# A minibinder against the FDX-ACB domain of phenylalanine–tRNA ligase

The target was the FDX-ACB domain from the beta subunit of *Oceanobacillus iheyensis* phenylalanine–tRNA ligase, the enzyme that attaches phenylalanine to its tRNA.

Target sequence: PRYPSVSRDIAFILDTEVFSGEVQQYIQEIGAPLVKEVSIFDVYQGEHLEDGKKSVAYRLMYQDPAKTLQDDEVESSYQQIVEAVNKKFGSYVR

Starting binder, a helical design of 70 residues: MLSEAERRKWRAFPRRLLQIARNNGPEAARQVMQSKKESEPFRRLRRRDPELARELLAEFARVEAELAAQ

Modelled complex:
Amino acid sequence: PRYPSVSRDIAFILDTEVFSGEVQQYIQEIGAPLVKEVSIFDVYQGEHLEDGKKSVAYRLMYQDPAKTLQDDEVESSYQQIVEAVNKKFGSYVR
Amino acid sequence: MLSEAERRKWRAFPRRLLQIARNNGPEAARQVMQSKKESEPFRRLRRRDPELARELLAEFARVEAELAAQ
């Protein structure tokens, strides 16, 4: 790639029955084309969360083939993704 | 310099990967495992407690084999 990538991490609190791969796919769909890759890098389910909840952490790799991305573009996309995921899956961040 | 709590947390991680696989599918567990192996905390562990790091890499290989069998 000609221009550098930028990574952002986000952890959603999800109901345990929500499939983490479906959320991953949705993030990829909403973030395209700026988000080139989404991976799961942690899943936590334990005593520090309410019963029926899990925390799934995603890593979003941003890259634009035509330019170096500015922080405000990435931040705007990040906020859009958070809002969309929360609406679709009934999730929240943190 | 690792505390006993930190060592315990590392040793529990392979079992946690298998729980992740059961609850979220094997692909999610593979992604989490690969991310951990490449992480700065794990690189630091390899330098500071190479015996524990070797133990964990062996456990990660066992986990990979179990996930591939599914």
């Amino acid at each position: 790639p000609r221009y550098p990538s930028v990574s952002r991490d986000i952890a959603f609190i999800l109901d345990t029955e929500v499939f983490s791969g479906e959320v991953q796919q949705y993030i990829q769909e909403i973030g395209a084309p700026l988000v080139k890759e989404v991976s799961i890098f942690d899943v936590y389910q334990g005593e520090h969360l309410e019963d029926g909840k899990k925390s799934v952490a995603y890593r979003l790799m941003y890259q634009d083939p035509a330019k170096t991305l500015q922080d405000d573009e990435v931040e705007s996309s990040y906020q859009q993704i958070v809002e969309a995921v929360n609406k679709k899956f009934g999730s929240y961040v943190r | 310099m690792l505390s006993e709590a930190e060592r315990r947390k590392w040793r529990a991680f392979p079992r946690r990967l298998l729980q992740i696989a059961r609850n979220n599918g094997p692909e999610a567990a593979r992604q989490v495992m690969q991310s951990k192996k490449e992480s700065e905390p794990f690189r630091r562990l390899r330098r500071r407690d190479p015996e524990l790091a070797r133990e964990l890499l062996a456990e990660f290989a066992r986990v990979e084999a179990e996930l591939a069998a599914q």

The site on the target comprised strand residues Val38 to Val43 and Lys54, loop residues Val18 and Phe19, and helical residues Ser20, Gly21 and Gln24.

All structures and binding effects described here were computed, not measured. Each trial mutated the best binder so far, called the reference. The first reference was the starting design, which could not be placed reliably on the target.

## Trial 1: p.Val32Tyr

Binder Val32, in helix 2, had no assignable partners when it was changed to a larger, aromatic tyrosine. The predicted effect on binding was null, with both designs faring equally poorly. The placement remained uncertain, and the starting design stayed the reference.

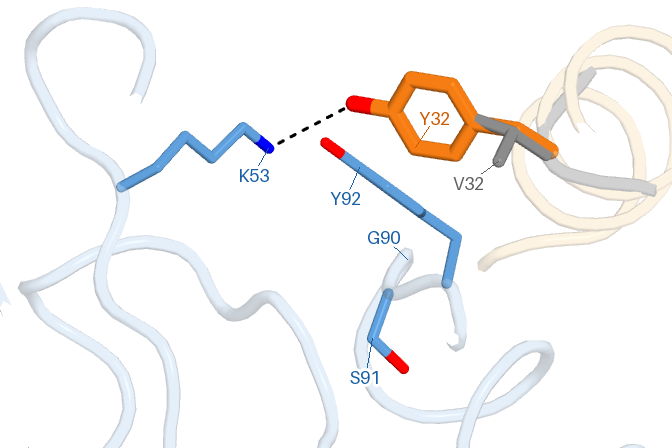
The p.Val32Tyr mutation, with the old binder overlaid on the new pose, the old side chain gray, the new one orange, and target Lys53, Gly90, Ser91 and Tyr92 blue. Only one of the repeated predictions is pictured each time, with dashes for its possible hydrogen bonds; some don't hold up in repeat predictions, and the text doesn't count them.

## Trial 2: p.Ala28Thr

Binder Ala28, also in helix 2 and without defined partners, became threonine. Following this mutation, the complex was predicted to be more stable. The binder now took a definite position, with Thr28 against target Ile40, probably because the branched side chain offered more packing surface than a methyl group. The mutation was carried forward.

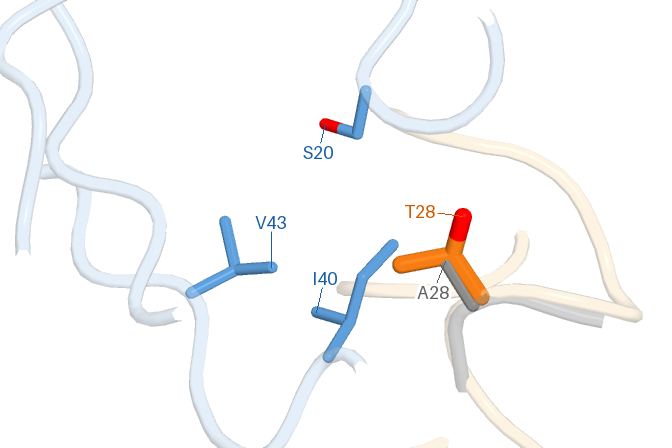
The p.Ala28Thr mutation beside target Ser20, Ile40 and Val43.

## Trial 3: p.Gln31Asn and p.Val32Asn

Two neighbors in helix 2 became asparagine. Binder Gln31 had hydrogen-bonded to target Gln24 and the backbone of target Ile40, while also packing against Ile40. Binder Val32 had covered target Ile40, Phe41 and Asp42 and shared a main-chain hydrogen bond with Ile40.

The prediction placed the pair far below the reference. No reliable binding mode remained. A shorter amide at 31 may have fallen short of its partners, and a polar group at 32 may have spoiled the packing.

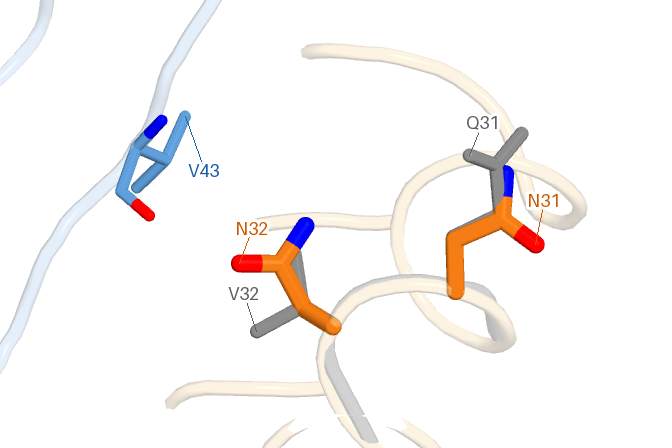
The p.Gln31Asn and p.Val32Asn mutations near target Val43, with the old binder overlaid on the new pose.

## Trial 4: p.Arg16Asn and p.Asn24Gln

Both mutations lay in helix 1. Binder Arg16 had formed a salt bridge with target Asp42 and a hydrogen bond to the backbone of target Val43. Binder Asn24 had hydrogen-bonded to target Ser20 and Lys54.

Modelling indicated greatly impaired binding. The binder lost its defined position, plausibly through removal of the charge facing Asp42, although the longer amide at 24 could also have contributed.

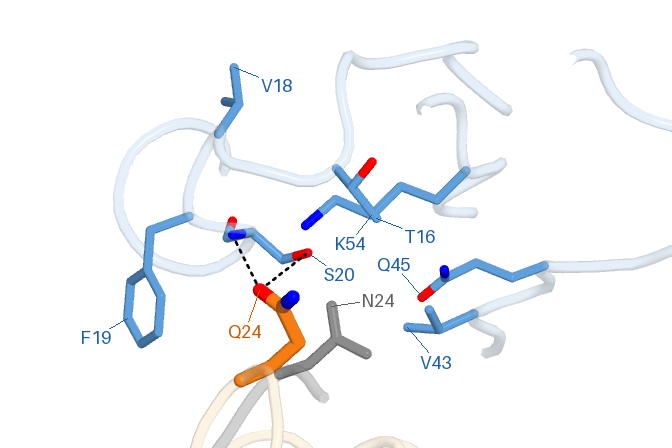
The p.Asn24Gln mutation among target residues including Phe19, Ser20, Val43 and Lys54.

## Trial 5: p.Val32Leu and p.Glu40Leu

Leucine replaced binder Val32, which had lain against target Ile40, Phe41 and Asp42, and binder Glu40, a helix 3 residue with no persistent target contact. The computed effect on binding was strongly unfavorable. The complex became ill-defined. Leucine may have been the wrong shape for the space valine filled, but an effect of the lost charge in helix 3 could not be excluded.

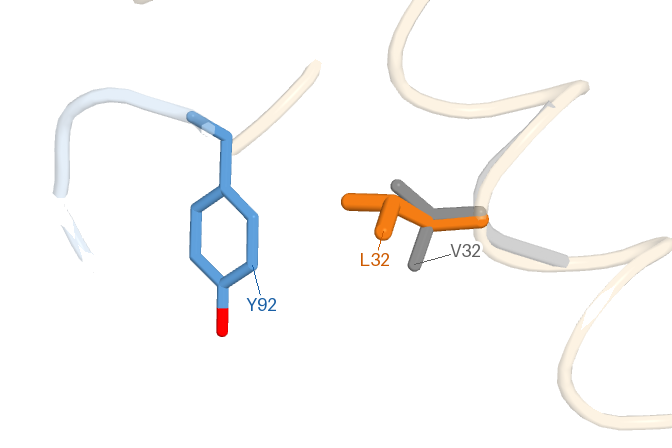
The p.Val32Leu mutation near target Tyr92, with the old binder overlaid on the new pose.

## Trial 6: p.Asn24Glu and p.Thr28Val

Binder Asn24, hydrogen-bonded to target Ser20 and Lys54, became glutamate, while binder Thr28, resting on target Ile40, became valine. With these mutations, the modelled complex was far more stable.

Glu24 formed a salt bridge with Lys54 and hydrogen bonds to both the side chain and backbone of Ser20. Val28 still met Ile40, now with a methyl group in place of a hydroxyl. Charge pairing and a more hydrophobic contact could each have helped, and both mutations were carried forward.

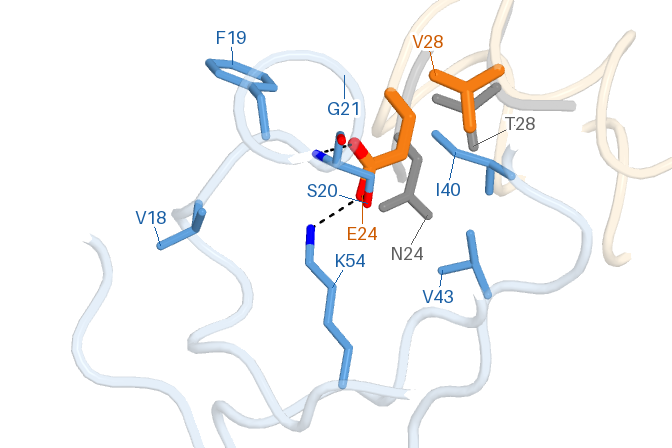
The p.Asn24Glu and p.Thr28Val mutations with target residues including Ser20, Ile40 and Lys54.

## Trial 7: p.Arg16Thr and p.Asn23Val

Two beta-branched residues entered helix 1. Binder Arg16 had engaged target Asp42 and the Val43 backbone, whereas binder Asn23 had only grazed target Phe19. The variant was predicted to fall far below the reference. It had no dependable placement, perhaps because the salt bridge was gone or because threonine and valine suit helices poorly.

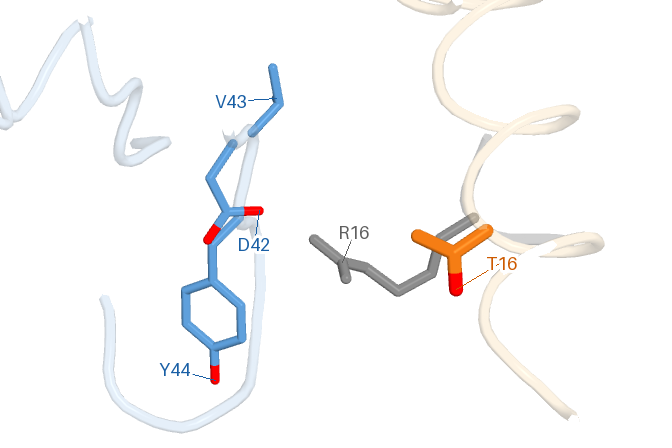
The p.Arg16Thr mutation beside target Asp42, Val43 and Tyr44.

## Trial 8: p.Val28Ala

Binder Val28, packed against target Ile40, was returned to the original alanine. The model indicated impaired binding. Ala28 made only marginal contact with Ile40. Together with trial 2, this suggested that the position needed enough bulk to reach the isoleucine, and valine was retained.

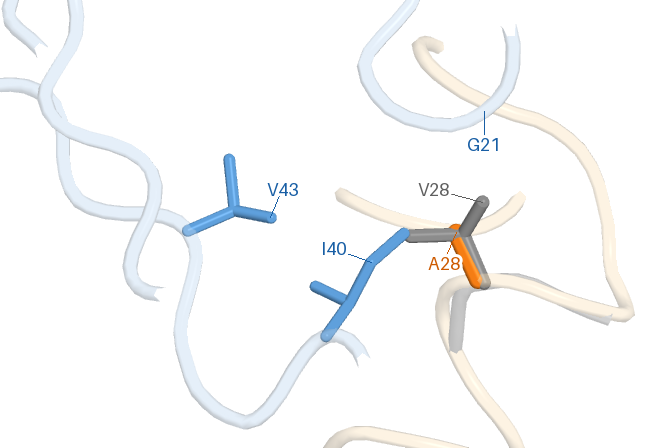
The p.Val28Ala mutation beside target Gly21, Ile40 and Val43.

## Trial 9: p.Ser35Ala and p.Glu59Ala

Alanine replaced binder Ser35, which had rested on target Phe41 from helix 2, and binder Glu59, in helix 4, which had no lasting target contact. The predicted effect on binding was favorable, and both mutations entered the reference.

Ala35 kept the Phe41 contact, Ala59 remained unengaged, and binder Val32 lost its packing on target Ile40. A nonpolar side chain may have suited the aromatic ring better, and either alanine could have steadied its helix. Their contributions were not separated.

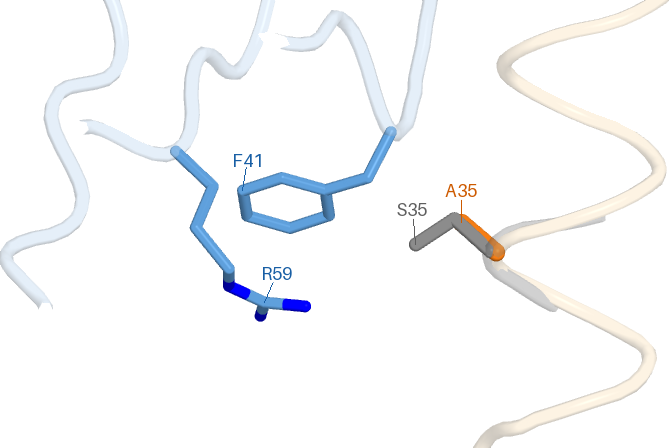
The p.Ser35Ala mutation beside target Phe41 and Arg59.

## Trial 10: p.Val28Gln and p.Val32Trp

Two valines of helix 2 were enlarged. Binder Val28 had touched target Ile40, and binder Val32 had touched target Phe41 and Asp42. Following the mutations, the complex was predicted to be much less stable. No clear binding mode survived. A polar glutamine, a bulky indole or both may have kept the helix from lying close to the target strand.

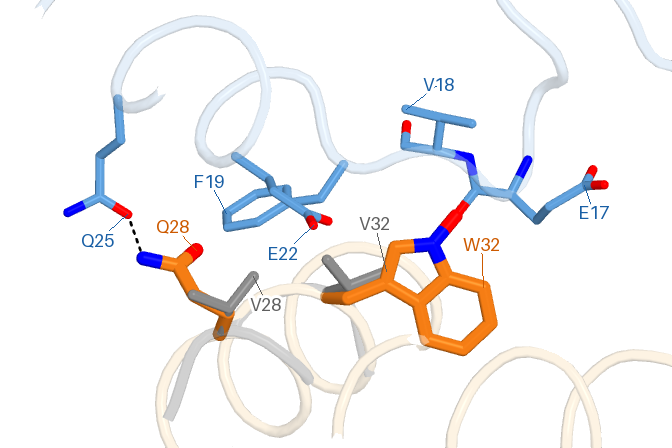
The p.Val28Gln and p.Val32Trp mutations near target Glu17, Val18, Phe19, Glu22 and Gln25, with the old binder overlaid on the new pose.

## Trial 11: p.Glu24Gln

Binder Glu24, which had paired with target Lys54 and hydrogen-bonded to target Ser20, became its neutral amide counterpart. The calculation placed this mutation far below the reference.

The glutamine still hydrogen-bonded to both residues but lacked the salt bridge and the bond to the Ser20 backbone. New contacts did not compensate: it packed against target Val43, binder Asn23 bonded to target Gln45, and binder Val32 regained target Ile40. Since size hardly changed, the carboxylate itself appeared to matter.

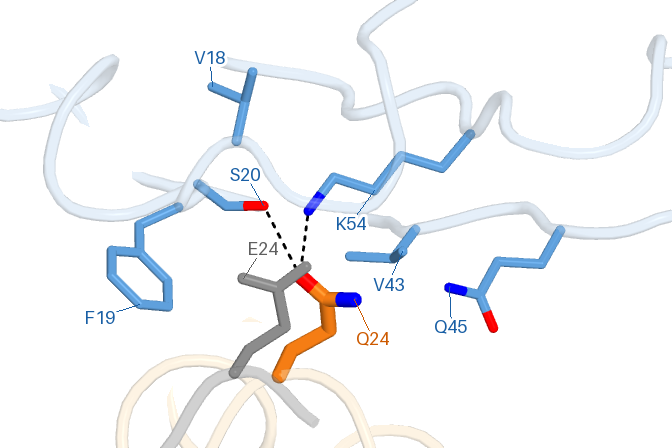
The p.Glu24Gln mutation with target residues including Ser20, Val43, Gln45 and Lys54.

## Trial 12: p.Val32Asn

Binder Val32, lying against target Phe41 and Asp42, became asparagine, this time alone. Modelling gave severely impaired binding. Asn32 touched only Asp42, and binder Ile20 lost its packing on target Val43. A polar amide was probably a poor partner for the phenyl ring, and the disturbance seemed to extend to helix 1.

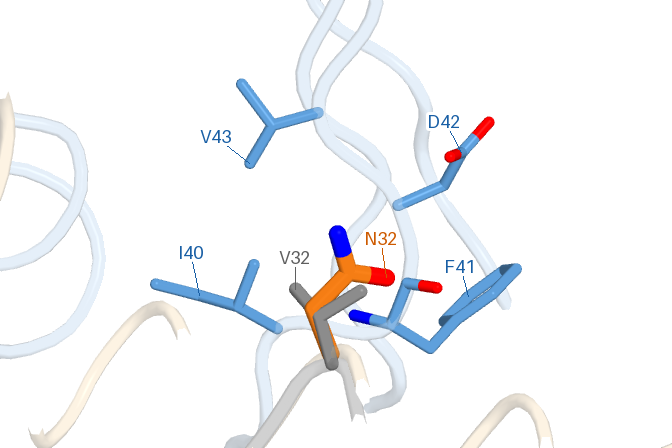
The p.Val32Asn mutation beside target Ile40, Phe41, Asp42 and Val43.

## Trial 13: p.Arg16Val

Valine replaced binder Arg16, the partner of target Asp42 and the Val43 backbone. The expected effect on binding was highly unfavorable. Val16 made no sustained target contact, although binder Val32 recovered target Ile40. This single mutation pointed to a need for a long, positively charged side chain opposite the aspartate.

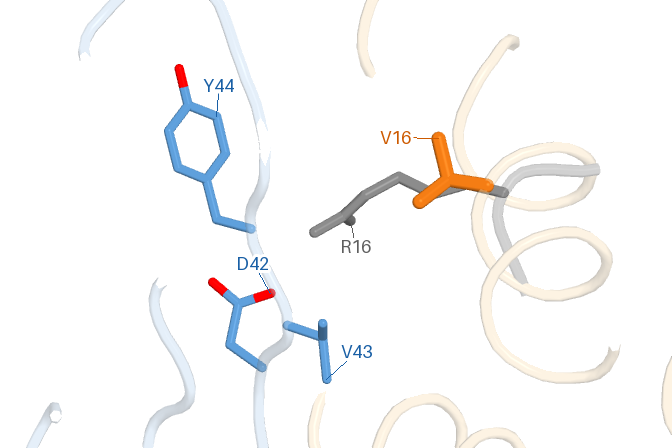
The p.Arg16Val mutation beside target Asp42, Val43 and Tyr44.

## Trial 14: p.Glu24Val and p.Val28Ser

Binder Glu24, bonded to target Ser20 and Lys54, became nonpolar, while binder Val28, against target Ile40, became small and polar. After these mutations, the computed complex was far less stable. Its geometry could not be trusted, but the result agreed with the separate costs of losing the carboxylate in trial 11 and side-chain bulk in trial 8.

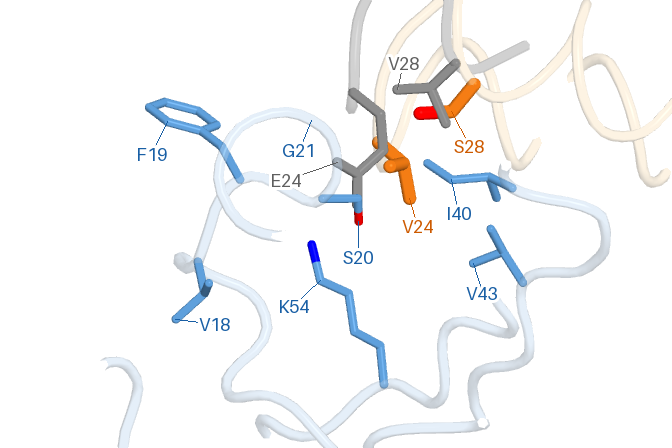
The p.Glu24Val and p.Val28Ser mutations with target residues including Ser20, Ile40 and Lys54.

## Trial 15: p.Arg16Lys

Binder Arg16, with its salt bridge to target Asp42 and hydrogen bond to the Val43 backbone, became lysine. The prediction placed the mutation above the reference, and it was carried forward.

Lys16 kept the salt bridge without the backbone bond, and binder Val32 again packed against target Ile40. The charge thus seemed more important than the extra hydrogen bond. The contacts did not fully explain lysine's advantage, since the Ile40 contact had also returned in poorer variants.

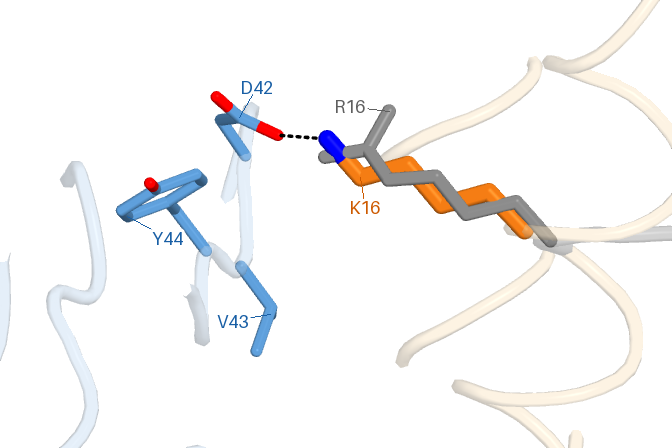
The p.Arg16Lys mutation beside target Asp42, Val43 and Tyr44.

## Trial 16: p.Ile20Val and p.Gln31Phe

Binder Ile20, which had met target Val43 from helix 1, was shortened. Binder Gln31, hydrogen-bonded to target Gln24 and the Ile40 backbone, became aromatic. The model indicated much weaker binding.

Val20 still touched Val43, and Phe31 lay against target Gln24, Ser39 and Ile40 without hydrogen bonds. Binder Glu24 gained contact with Val43 but lost its bond to the backbone of target Ser20. Added packing apparently could not replace the polar interactions, though the smaller residue at 20 may have shared the cost.

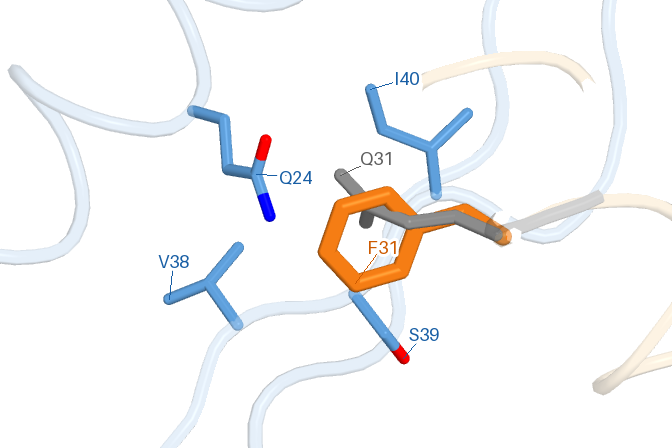
The p.Gln31Phe mutation beside target Gln24, Val38, Ser39 and Ile40.

## Trial 17: p.Glu24Met and p.Gln31Ile

Hydrophobic residues replaced binder Glu24, the partner of target Ser20 and Lys54, and binder Gln31, the partner of target Gln24 and Ile40. The predicted effect on binding was strongly unfavorable. The binder had no settled position, probably because neither new side chain could reproduce the former polar bonds.

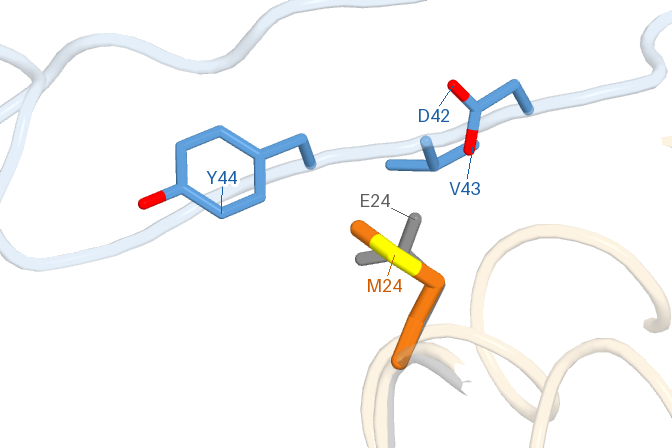
The p.Glu24Met mutation near target Asp42, Val43 and Tyr44, with the old binder overlaid on the new pose.

## Trial 18: p.Glu4Ala and p.Arg48Lys

Binder Glu4 in helix 1 became alanine, and binder Arg48 in helix 3 became lysine. Neither had consistently touched the target. Following the mutations, the modelled complex was about equally stable. The new residues also stayed out of the interface, which likely explained the result, and they were not adopted.

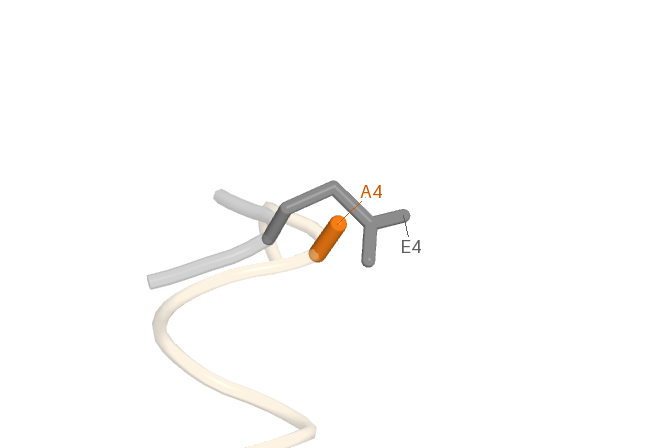
The p.Glu4Ala mutation, with no target residue near enough to be drawn.

## Trial 19: p.Glu24Gln and p.Gln31Arg

Binder Glu24, bonded to target Ser20 and Lys54, was neutralized, and binder Gln31, bonded to target Gln24 and the Ile40 backbone, became arginine. The calculation put the pair far below the reference. No reliable arrangement emerged. Because p.Glu24Gln had been very costly alone, the arginine's share remained unknown.

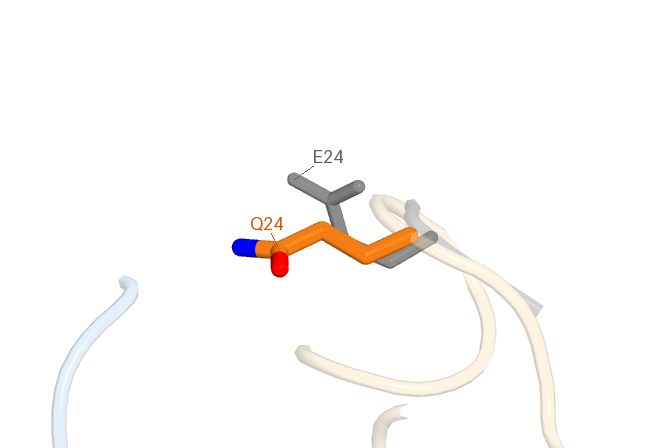
The p.Glu24Gln mutation, with the old binder overlaid on the new pose and no target residue near enough to be drawn.

## The resulting design

The best design was that of trial 15, which differed from the start by p.Arg16Lys, p.Asn24Glu, p.Ala28Val, p.Ser35Ala and p.Glu59Ala. Its predicted binding was far better than that of the starting design, and its interface was modelled with confidence.

Final sequence: MLSEAERRKWRAFPRKLLQIARNEGPEVARQVMQAKKESEPFRRLRRRDPELARELLAAFARVEAELAAQ

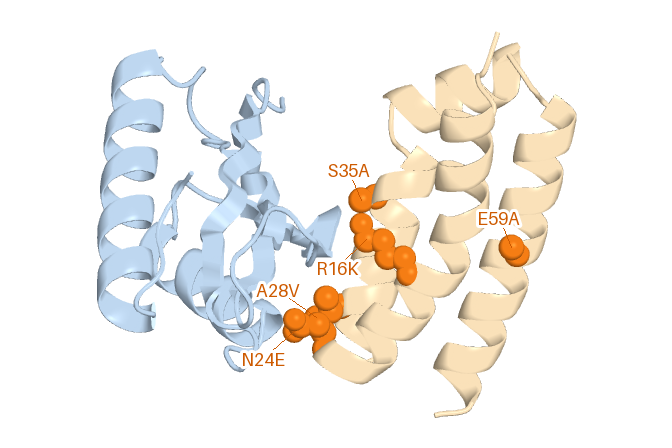
The whole final complex, with the target pale blue, the binder pale orange and the side chains that differ from the start as orange spheres.

## What the target favored

The predictions favored compact nonpolar side chains along the target strand: binder Val28 on Ile40, Val32 across Ile40, Phe41 and Asp42, Ala35 on Phe41, and Ile20 on Val43. Single mutations supported the two valines, whereas positions 20 and 35 were changed only alongside others.

Around this patch, they favored three polar binder residues. Position 16 needed a positive charge for target Asp42, with lysine preferred to arginine. Position 24 did best with glutamate, whose carboxylate served target Lys54 and Ser20. Position 31 did best with glutamine, hydrogen-bonded to target Gln24 and the Ile40 backbone, although it was never mutated alone.

The predictions argued against removing either charge, shrinking binder position 28 or putting a polar amide at 32. Less directly, they also disfavored enlarging position 32 or trading the hydrogen bonds at 31 for hydrophobic bulk.